Mutating an antibody Fv against a Planctomycetota ferredoxin

The target was ferredoxin from Planctomycetota bacterium: MNAHAGADAVAGWRVIASLAENPPMTISTAWIDEGCIGCGACATVCPQVFVLPMSDAEIAGSARADGLTGTNREQRSALHAHIVAECGDEIEEAAAGCPVDVIRLVA

The starting Fv, numbered sequentially along its heavy (H:) and light (L:) chains, was: VH: QVQLVQSGAELKKPGSSVKVSCKASGYISPYSTINWVKQAPGQGLEWIGRILLGFGFTHYNQDFKDKATLTVDKSTNTAYMELSSLRSEDTAVYYCARQRGNFLGDWGQGTLVTVSS VL: DIQMTQSPSTLSASVGDRVTITCKASENVEAFLSWYQQKPGKAPKLLIYGASNLETGVPSRFSGSGSGTDFTLTISSLQPDDFATYYCGQNYNGLFTFGQGTKVEVK

This is the structural model for those sequences.
Amino acid sequence: MNAHAGADAVAGWRVIASLAENPPMTISTAWIDEGCIGCGACATVCPQVFVLPMSDAEIAGSARADGLTGTNREQRSALHAHIVAECGDEIEEAAAGCPVDVIRLVA
Amino acid sequence: QVQLVQSGAELKKPGSSVKVSCKASGYISPYSTINWVKQAPGQGLEWIGRILLGFGFTHYNQDFKDKATLTVDKSTNTAYMELSSLRSEDTAVYYCARQRGNFLGDWGQGTLVTVSS
Amino acid sequence: DIQMTQSPSTLSASVGDRVTITCKASENVEAFLSWYQQKPGKAPKLLIYGASNLETGVPSRFSGSGSGTDFTLTISSLQPDDFATYYCGQNYNGLFTFGQGTKVEVK
């Protein structure tokens, strides 16, 4: 089980032991502000929540309680509870890894 | 647990440059972002910029765009900050910090850079 | 830039006191405010994220409140370990700015 860490899931490396000592932050909602550079890091880290259907990142409709697509910036729809439960660490990592810091998380 | 270990204190002359290192002890994700923060003597905290470790994407505070250059060595999980054209107002402790969500979670111990003639 | 103003600059207190530190943002930062503790010669340490969420391992005597422009850090019963300088910091737009700090010292 090596999908965490995101960088090299194929390697099978046990990065999680160090990260498991730091419990994830609480998350209820995520959105994307203007300024995405299209780097794709967020979608690699957490493909269940972040997608790049054109060139810029969006929140997947399947991850949002409202089911809509786009950045969620105006709607601020909550993420599904099961998404947060399964992917909370990856969501936090995706936001922290956005070099322009446009992925916003609220507890 | 991730710990960030910074290089030692530097004493520099005006006009020179300095390169401060910040090495993650233990494994750190290539999707981690390292931020740099300045604290001048007796002063508060000032954000310099950030770098995405695995890919080298950077974002700078406009005030530091011509002063600081952020780089990474992916093979050693080490972030670097180079300060150029040093002046006395560059004297400060410089911190690296790993971003968690939208906040600065893990901090290095700091590196004192002193610029004097 | 979003300016952060803390008050008071210095606060003298005794063990057992209730301590309140305020932080005011020049613009609405929603809940994208954190509190940091710094002891002499040490790096800052994250105490509170998202205005009111306690970081793991931080004692429950610390609490944060506020949103928008006005924020408060409260220490319900000051302990010897709590004599330090406290900073608020905002990251509403990916451009971190910090308050000037509040030094809590022995009365």

All structures and effects on binding described here were inferred by computation, and none was measured.

1. The first round tested H:N102T/L:Y49F against the starting design, the initial reference. H:N102 hydrogen-bonded to D101 and the backbone of I103 and L105 and lay against R104, while L:Y49 rested on M25 (target residues carry no prefix). Predicted affinity decreased sharply, and the variant could not be placed reliably. Threonine may have been too short for the asparagine's bonds, although the two mutations were not separated.

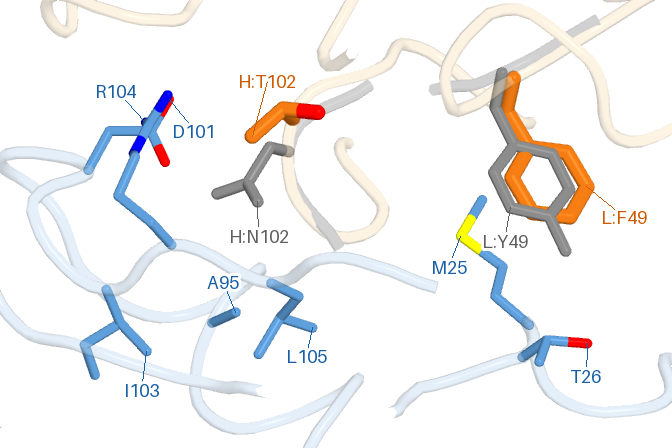
H:N102T/L:Y49F is overlaid on the reference pose near target M25, D101 and R104, with old side chains gray, new ones orange and target residues blue. Only one of the repeated predictions is pictured each time, with dashes for its possible hydrogen bonds; a bond that most other predictions lack is treated as absent in the text.

2. H:R50K/H:L52W altered two residues that packed on P99. H:R50 also bonded to its backbone and formed a salt bridge with D101, and H:L52 touched G97. The pair was expected to hurt badly, and no dependable binding mode emerged. Lysine may have failed to reproduce arginine's spread of bonds, or tryptophan may have crowded the loop.

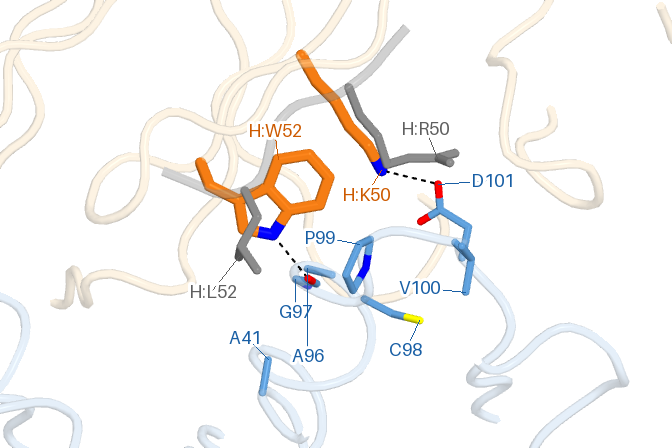
H:R50K/H:L52W is shown beside target G97, P99 and D101.

3. H:G101S added a side chain to a glycine whose backbone hydrogen-bonded to that of A96. A large decrease in predicted affinity followed. Serine only grazed its surroundings, including E92, A96 and L105, and H:R50 lost its bond to P99. The side chain apparently disturbed a close backbone fit while offering little in return.

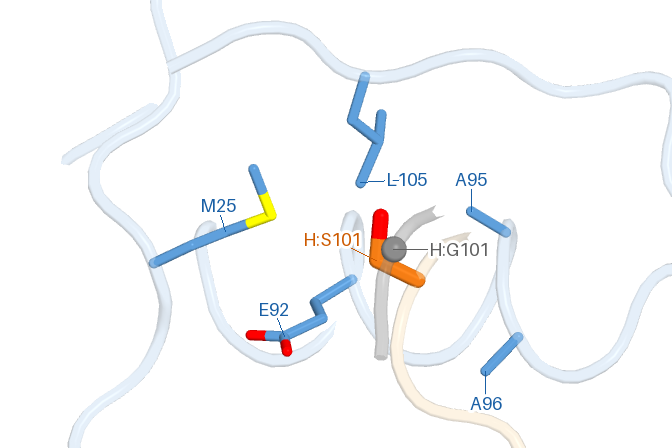
H:G101S is shown among target E92, A95, A96 and L105.

4. In L:Y49F/L:N91E, the tyrosine on M25 was changed alongside an asparagine that bonded to D101 and, through its backbone, to R104. Predicted affinity fell steeply, leaving the pose uncertain. A glutamate beside the acidic D101 was a plausible cause, though it was not tested alone.

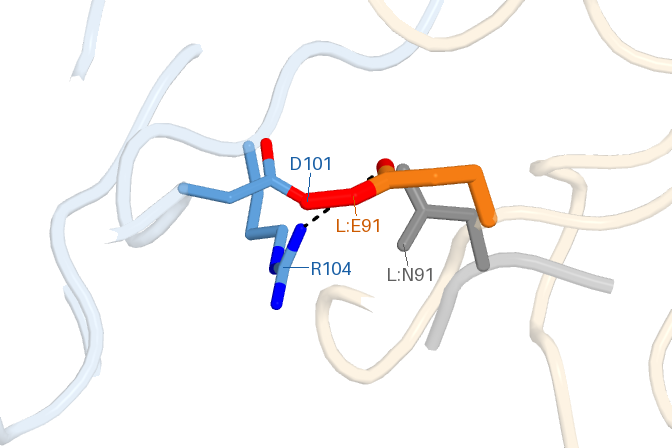
L:N91E is shown with target D101 and R104.

5. H:G101W/L:G94R replaced the glycine bonded to A96 and another that brushed D101 and R104. Predicted affinity was essentially unchanged, and the reference was kept. In a shifted pose, tryptophan packed on M25, I27, E92 and L105 through A107 and bonded to E92. Arginine lay against D101 and V102, close to the like charge of R104. These new contacts may have been offset by that repulsion and by H:R50 losing its hold on P99.

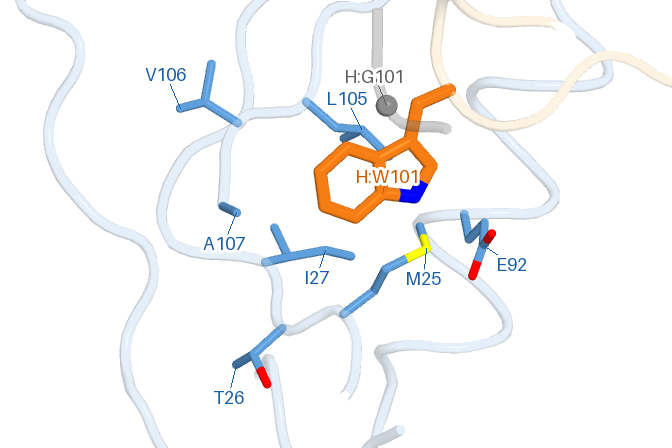
H:G101W is shown among target M25, I27, E92, L105 and V106.

6. H:T58A/H:G101V changed the same A96-bonded glycine, together with a threonine that had no stable target contact. This combination was expected to hurt. H:A58 made no steady contact either, while valine packed on E92 and L105. Its neighbours H:Q99, H:R100 and H:N102 lost interactions with A96, E92 and R104, respectively, again suggesting that a side chain here came at a cost to nearby contacts.

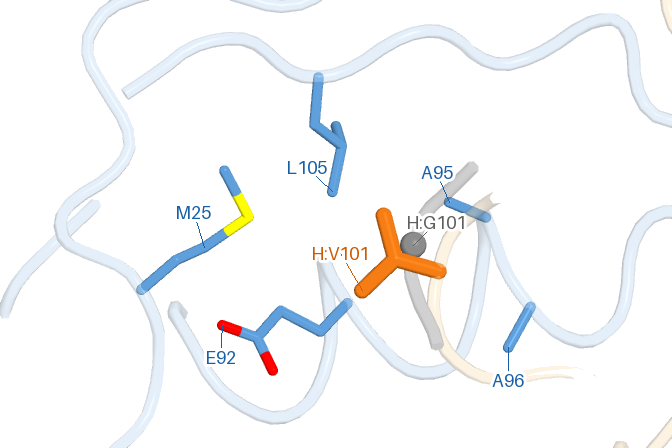
H:G101V is shown near target E92, A96 and L105.

7. H:Y31R exchanged a tyrosine lying across the helical residues A41, T44, V45 and E93. Predicted affinity decreased. Arginine retained only T44 and V45, so a broad ring probably covered this partly nonpolar patch better than a flexible, charged chain.

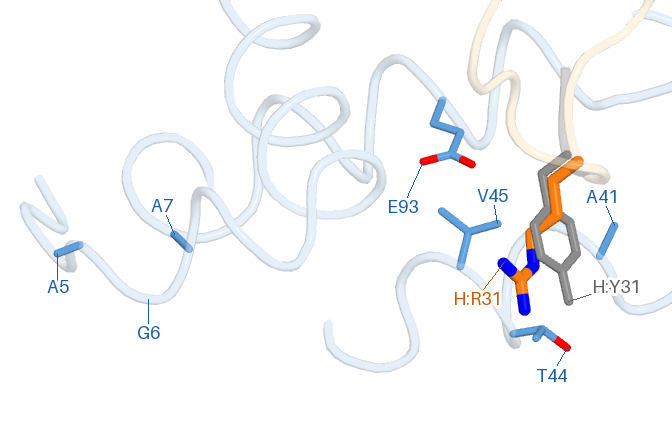
H:Y31R is shown with target A41, T44, V45 and E93.

8. H:S29D replaced a serine that hydrogen-bonded to E93. The mutation was expected to hurt severely, and the model gave no trustworthy complex. The likely reason was that a hydrogen-bond donor had become a negative charge facing a glutamate.

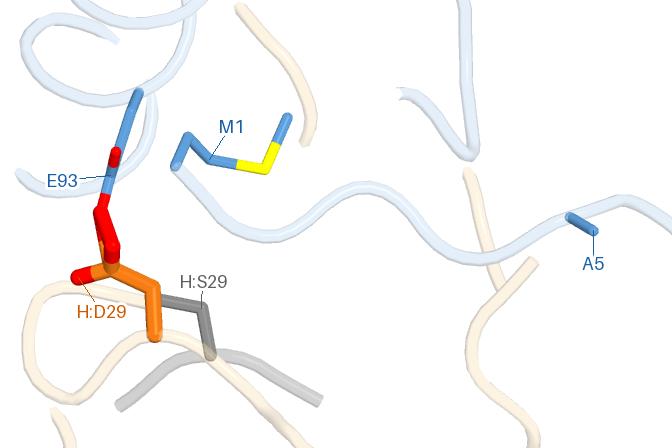
H:S29D is shown near target M1, A5 and E93.

9. L:F32R/L:F96I removed two aromatic rings, the first packed against W31 and R104 and the second scarcely reaching D101. Predicted affinity dropped greatly, with no well-defined pose. Arginine at L:32 may have both sacrificed packing and repelled R104, although the isoleucine could also have contributed.

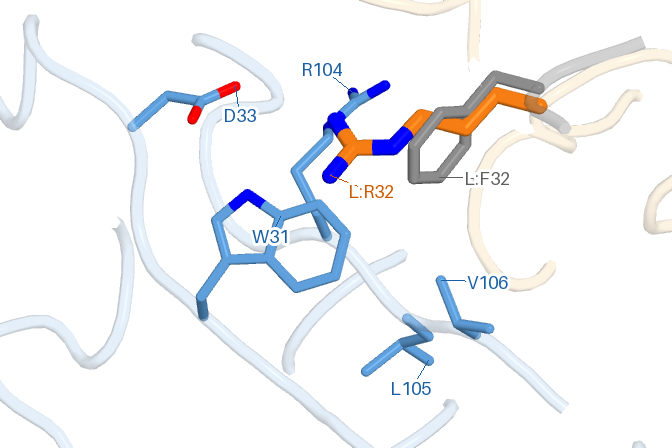
L:F32R is overlaid on the reference pose beside target W31, D33 and R104.

10. H:Q99N/L:A31V shortened a glutamine that touched A96 and bonded to D101, and enlarged an alanine with no lasting contact. Predicted affinity increased, and this variant became the reference. Asparagine kept only the A96 contact, valine lightly touched V106, and L:F32 gained packing on V106, while the H:G101 bond to A96 disappeared. Added nonpolar contact may have outweighed the lost bonds, but neither mutation could be credited alone.

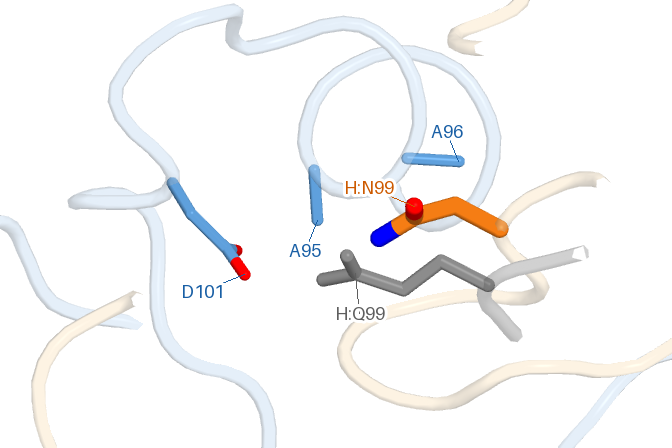
H:Q99N is shown with target A95, A96 and D101.

11. H:Y31F/H:N102S took the hydroxyl from the ring on A41, T44 and V45 and shortened the residue bonded to D101, I103 and L105. Together they were expected to hurt greatly, and the Fv found no convincing position. As with threonine in round 1, a shorter side chain at H:102 may have missed its partners, leaving the role of the tyrosine hydroxyl unresolved.

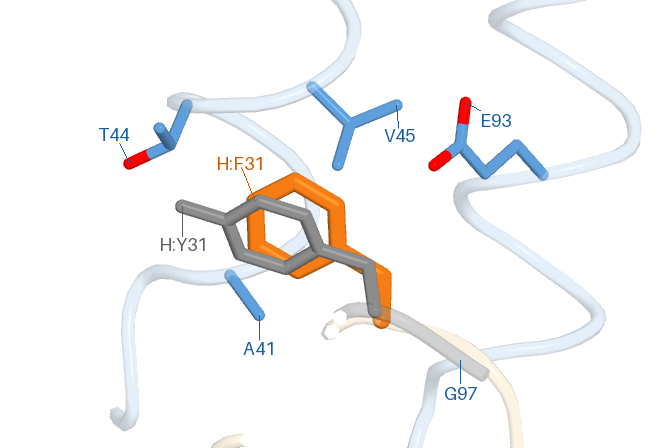
H:Y31F is overlaid on the reference pose near target A41, T44 and V45.

12. H:L52I/L:E30M changed the leucine on G97 and P99 and the glutamate paired with R76. Predicted affinity decreased markedly, and new contacts could not be assigned with confidence. Methionine could not form the salt bridge, and isoleucine's branching may have fitted the loop poorly. Either could have accounted for the loss.

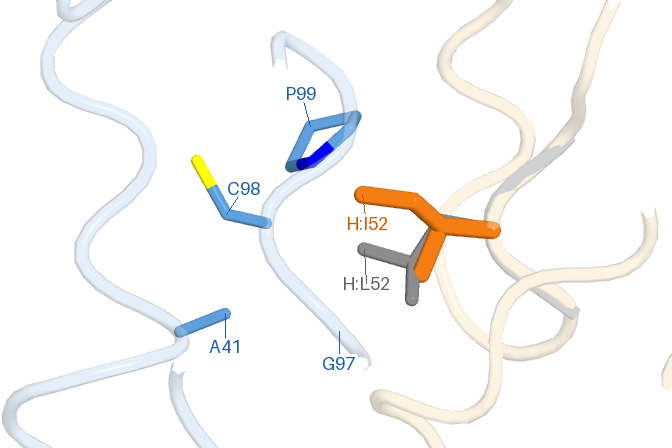
L:E30M's companion mutation H:L52I is overlaid on the reference pose beside target G97, C98 and P99.

13. H:N102Q lengthened by one methylene the side chain that bonded to D101 and the backbone of I103 and L105. This alone caused a large decrease in predicted affinity. Glutamine still lay against R104 but made none of those bonds, and H:R100 lost packing on M25. Because the amide group was retained, its exact reach appeared to be what mattered.

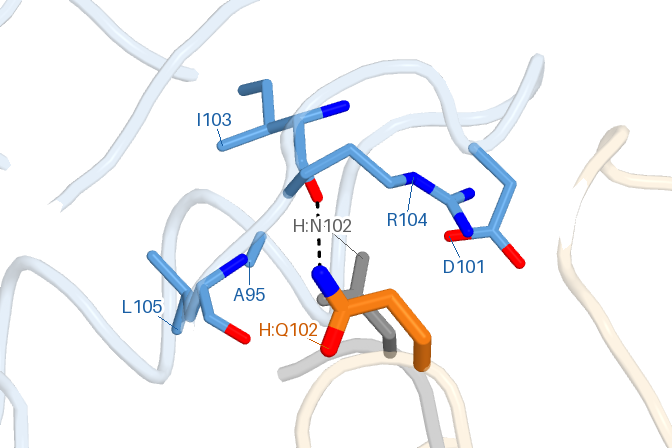
H:N102Q is shown with target D101, I103, R104 and L105.

14. L:Y49T/L:T56K replaced a framework tyrosine, which in the reference touched M25 and bonded to the T26 backbone, and a threonine resting on P23. The pair was expected to help and was carried forward. L:T49 made no stable contact, L:K56 only skimmed E21 and N22, and H:R100 lost its interactions with P23, M25 and E92. Attraction between lysine and E21 was conceivable, but the contacts did not explain the gain.

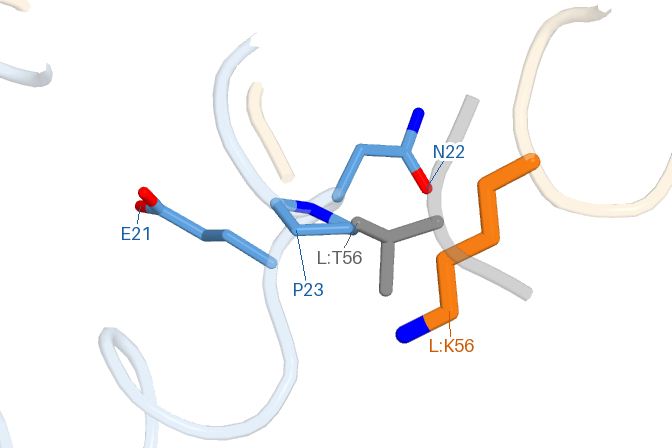
L:T56K is shown beside target E21, N22 and P23.

15. H:N99K/L:F32I altered the asparagine on A96 and the ring spanning W31, R104 and V106. The result was a decrease in predicted affinity. Lysine kept A96, bonded to the A95 backbone and formed a salt bridge with D101, but sat near the positive R104. Isoleucine only brushed L105 and V106, and the bonds from H:R50 to P99 and H:N102 to D101 were lost. Poorer packing or charge repulsion may have outweighed the new bridge.

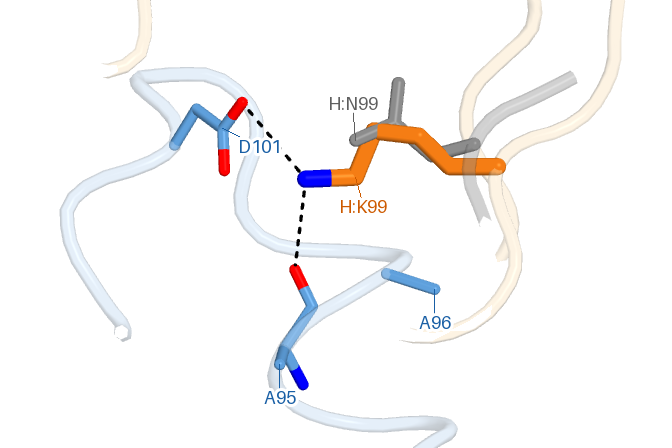
H:N99K is shown with target A95, A96 and D101.

16. L:Y92F removed the hydroxyl from a tyrosine whose backbone bonded to R104. Predicted affinity stayed about level, and the mutation was not adopted. Phenylalanine made the same bond, consistent with a main-chain contact that had no need of the hydroxyl.

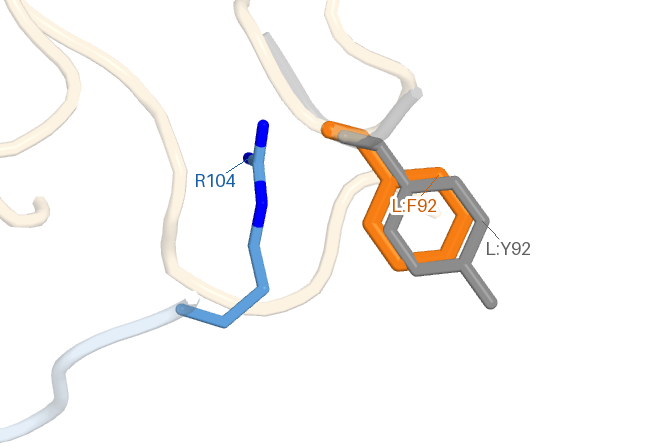
L:Y92F is shown beside target R104.

17. H:N99Y/L:F32E returned to the asparagine on A96 and the phenylalanine on W31, R104 and V106. These changes were expected to hurt substantially, and no reliable arrangement of the complex was found. Tyrosine may have been too bulky, or glutamate a poor substitute for a ring despite the nearby charge of R104.

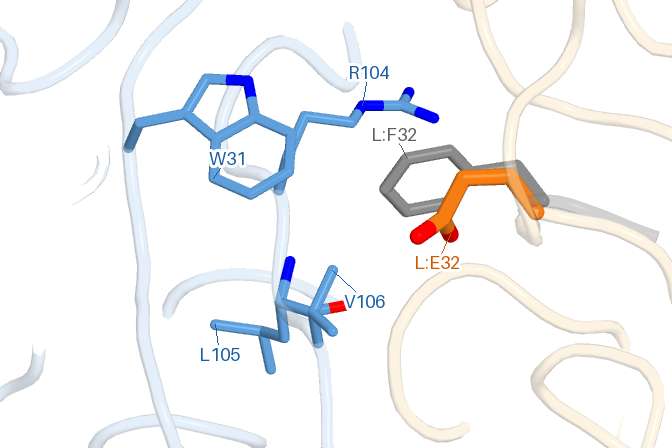
L:F32E is overlaid on the reference pose near target W31, R104 and V106.

18. H:N99R changed only the asparagine that rested on A96. Predicted affinity increased, making this the new reference. Arginine preserved that packing and added a salt bridge with D101, although H:N102 gave up its own bond to that aspartate. The charge pairing probably drove the gain. Lysine had formed such a bridge too, but close to R104 and in a design lacking L:F32.

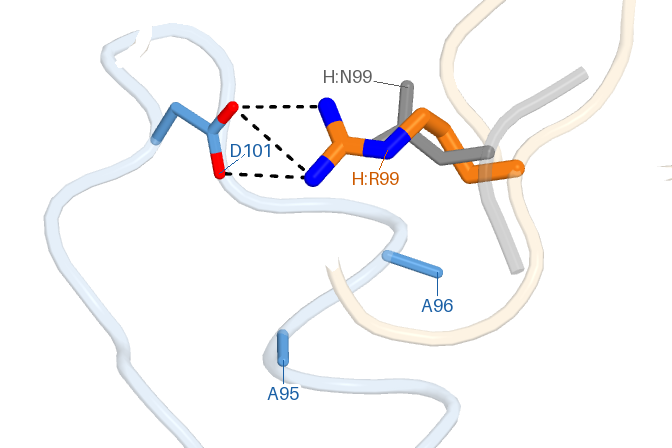
H:N99R is shown with target A95, A96 and D101.

The best design came from round 18 and differed from the start by H:Q99R/L:A31V/L:Y49T/L:T56K. Its predicted affinity was far higher than that of the starting Fv, and its interface was modelled with confidence. Its sequence was: VH: QVQLVQSGAELKKPGSSVKVSCKASGYISPYSTINWVKQAPGQGLEWIGRILLGFGFTHYNQDFKDKATLTVDKSTNTAYMELSSLRSEDTAVYYCARRRGNFLGDWGQGTLVTVSS VL: DIQMTQSPSTLSASVGDRVTITCKASENVEVFLSWYQQKPGKAPKLLITGASNLEKGVPSRFSGSGSGTDFTLTISSLQPDDFATYYCGQNYNGLFTFGQGTKVEVK

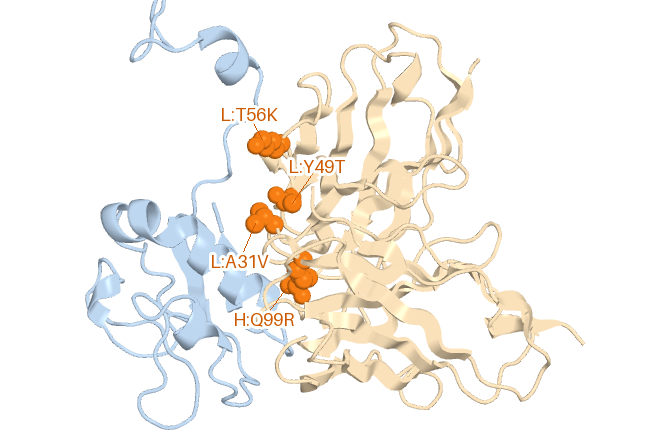
The whole final complex is shown with the target pale blue, the Fv pale orange and the side chains that differ from the start as orange spheres.

Overall, the predictions favored a binder that gripped the target from A96 to L105. D101 was best met by positive charges and hydrogen-bond donors, namely arginines at H:50 and H:99 and asparagine at L:91. H:102 called for asparagine, whose length suited the backbone of I103 and L105, whereas its bond to D101 was dispensable once H:R99 was present. Nonpolar packing surrounded this polar centre, with H:L52 on G97 and P99, the unmutated H:F57 on I37, C39 and P99, H:Y31 on A41, T44 and V45, and L:F32 on W31 and R104. Every variant lacking the ring at L:32 had lower predicted affinity, though each carried a second mutation.

At the edges, the favored design matched E93 with the hydroxyl of H:S29, R76 with the acid of L:E30, and E21 with L:K56, which formed a salt bridge in the final model. Nearby light-chain residues engaged N22 and M25 there. Valine at L:31 and threonine at L:49 entered only as members of favorable pairs, and L:92 accepted either tyrosine or phenylalanine.

The predictions argued against placing acidic residues opposite E93 or, less certainly, D101, against changing the reach of H:N102, and against trading the aromatic contacts for charged side chains. Positive charge close to R104 was also suspect. H:101 was best left as glycine, since variants with serine or valine were expected to bind less well and the one with tryptophan only broke even.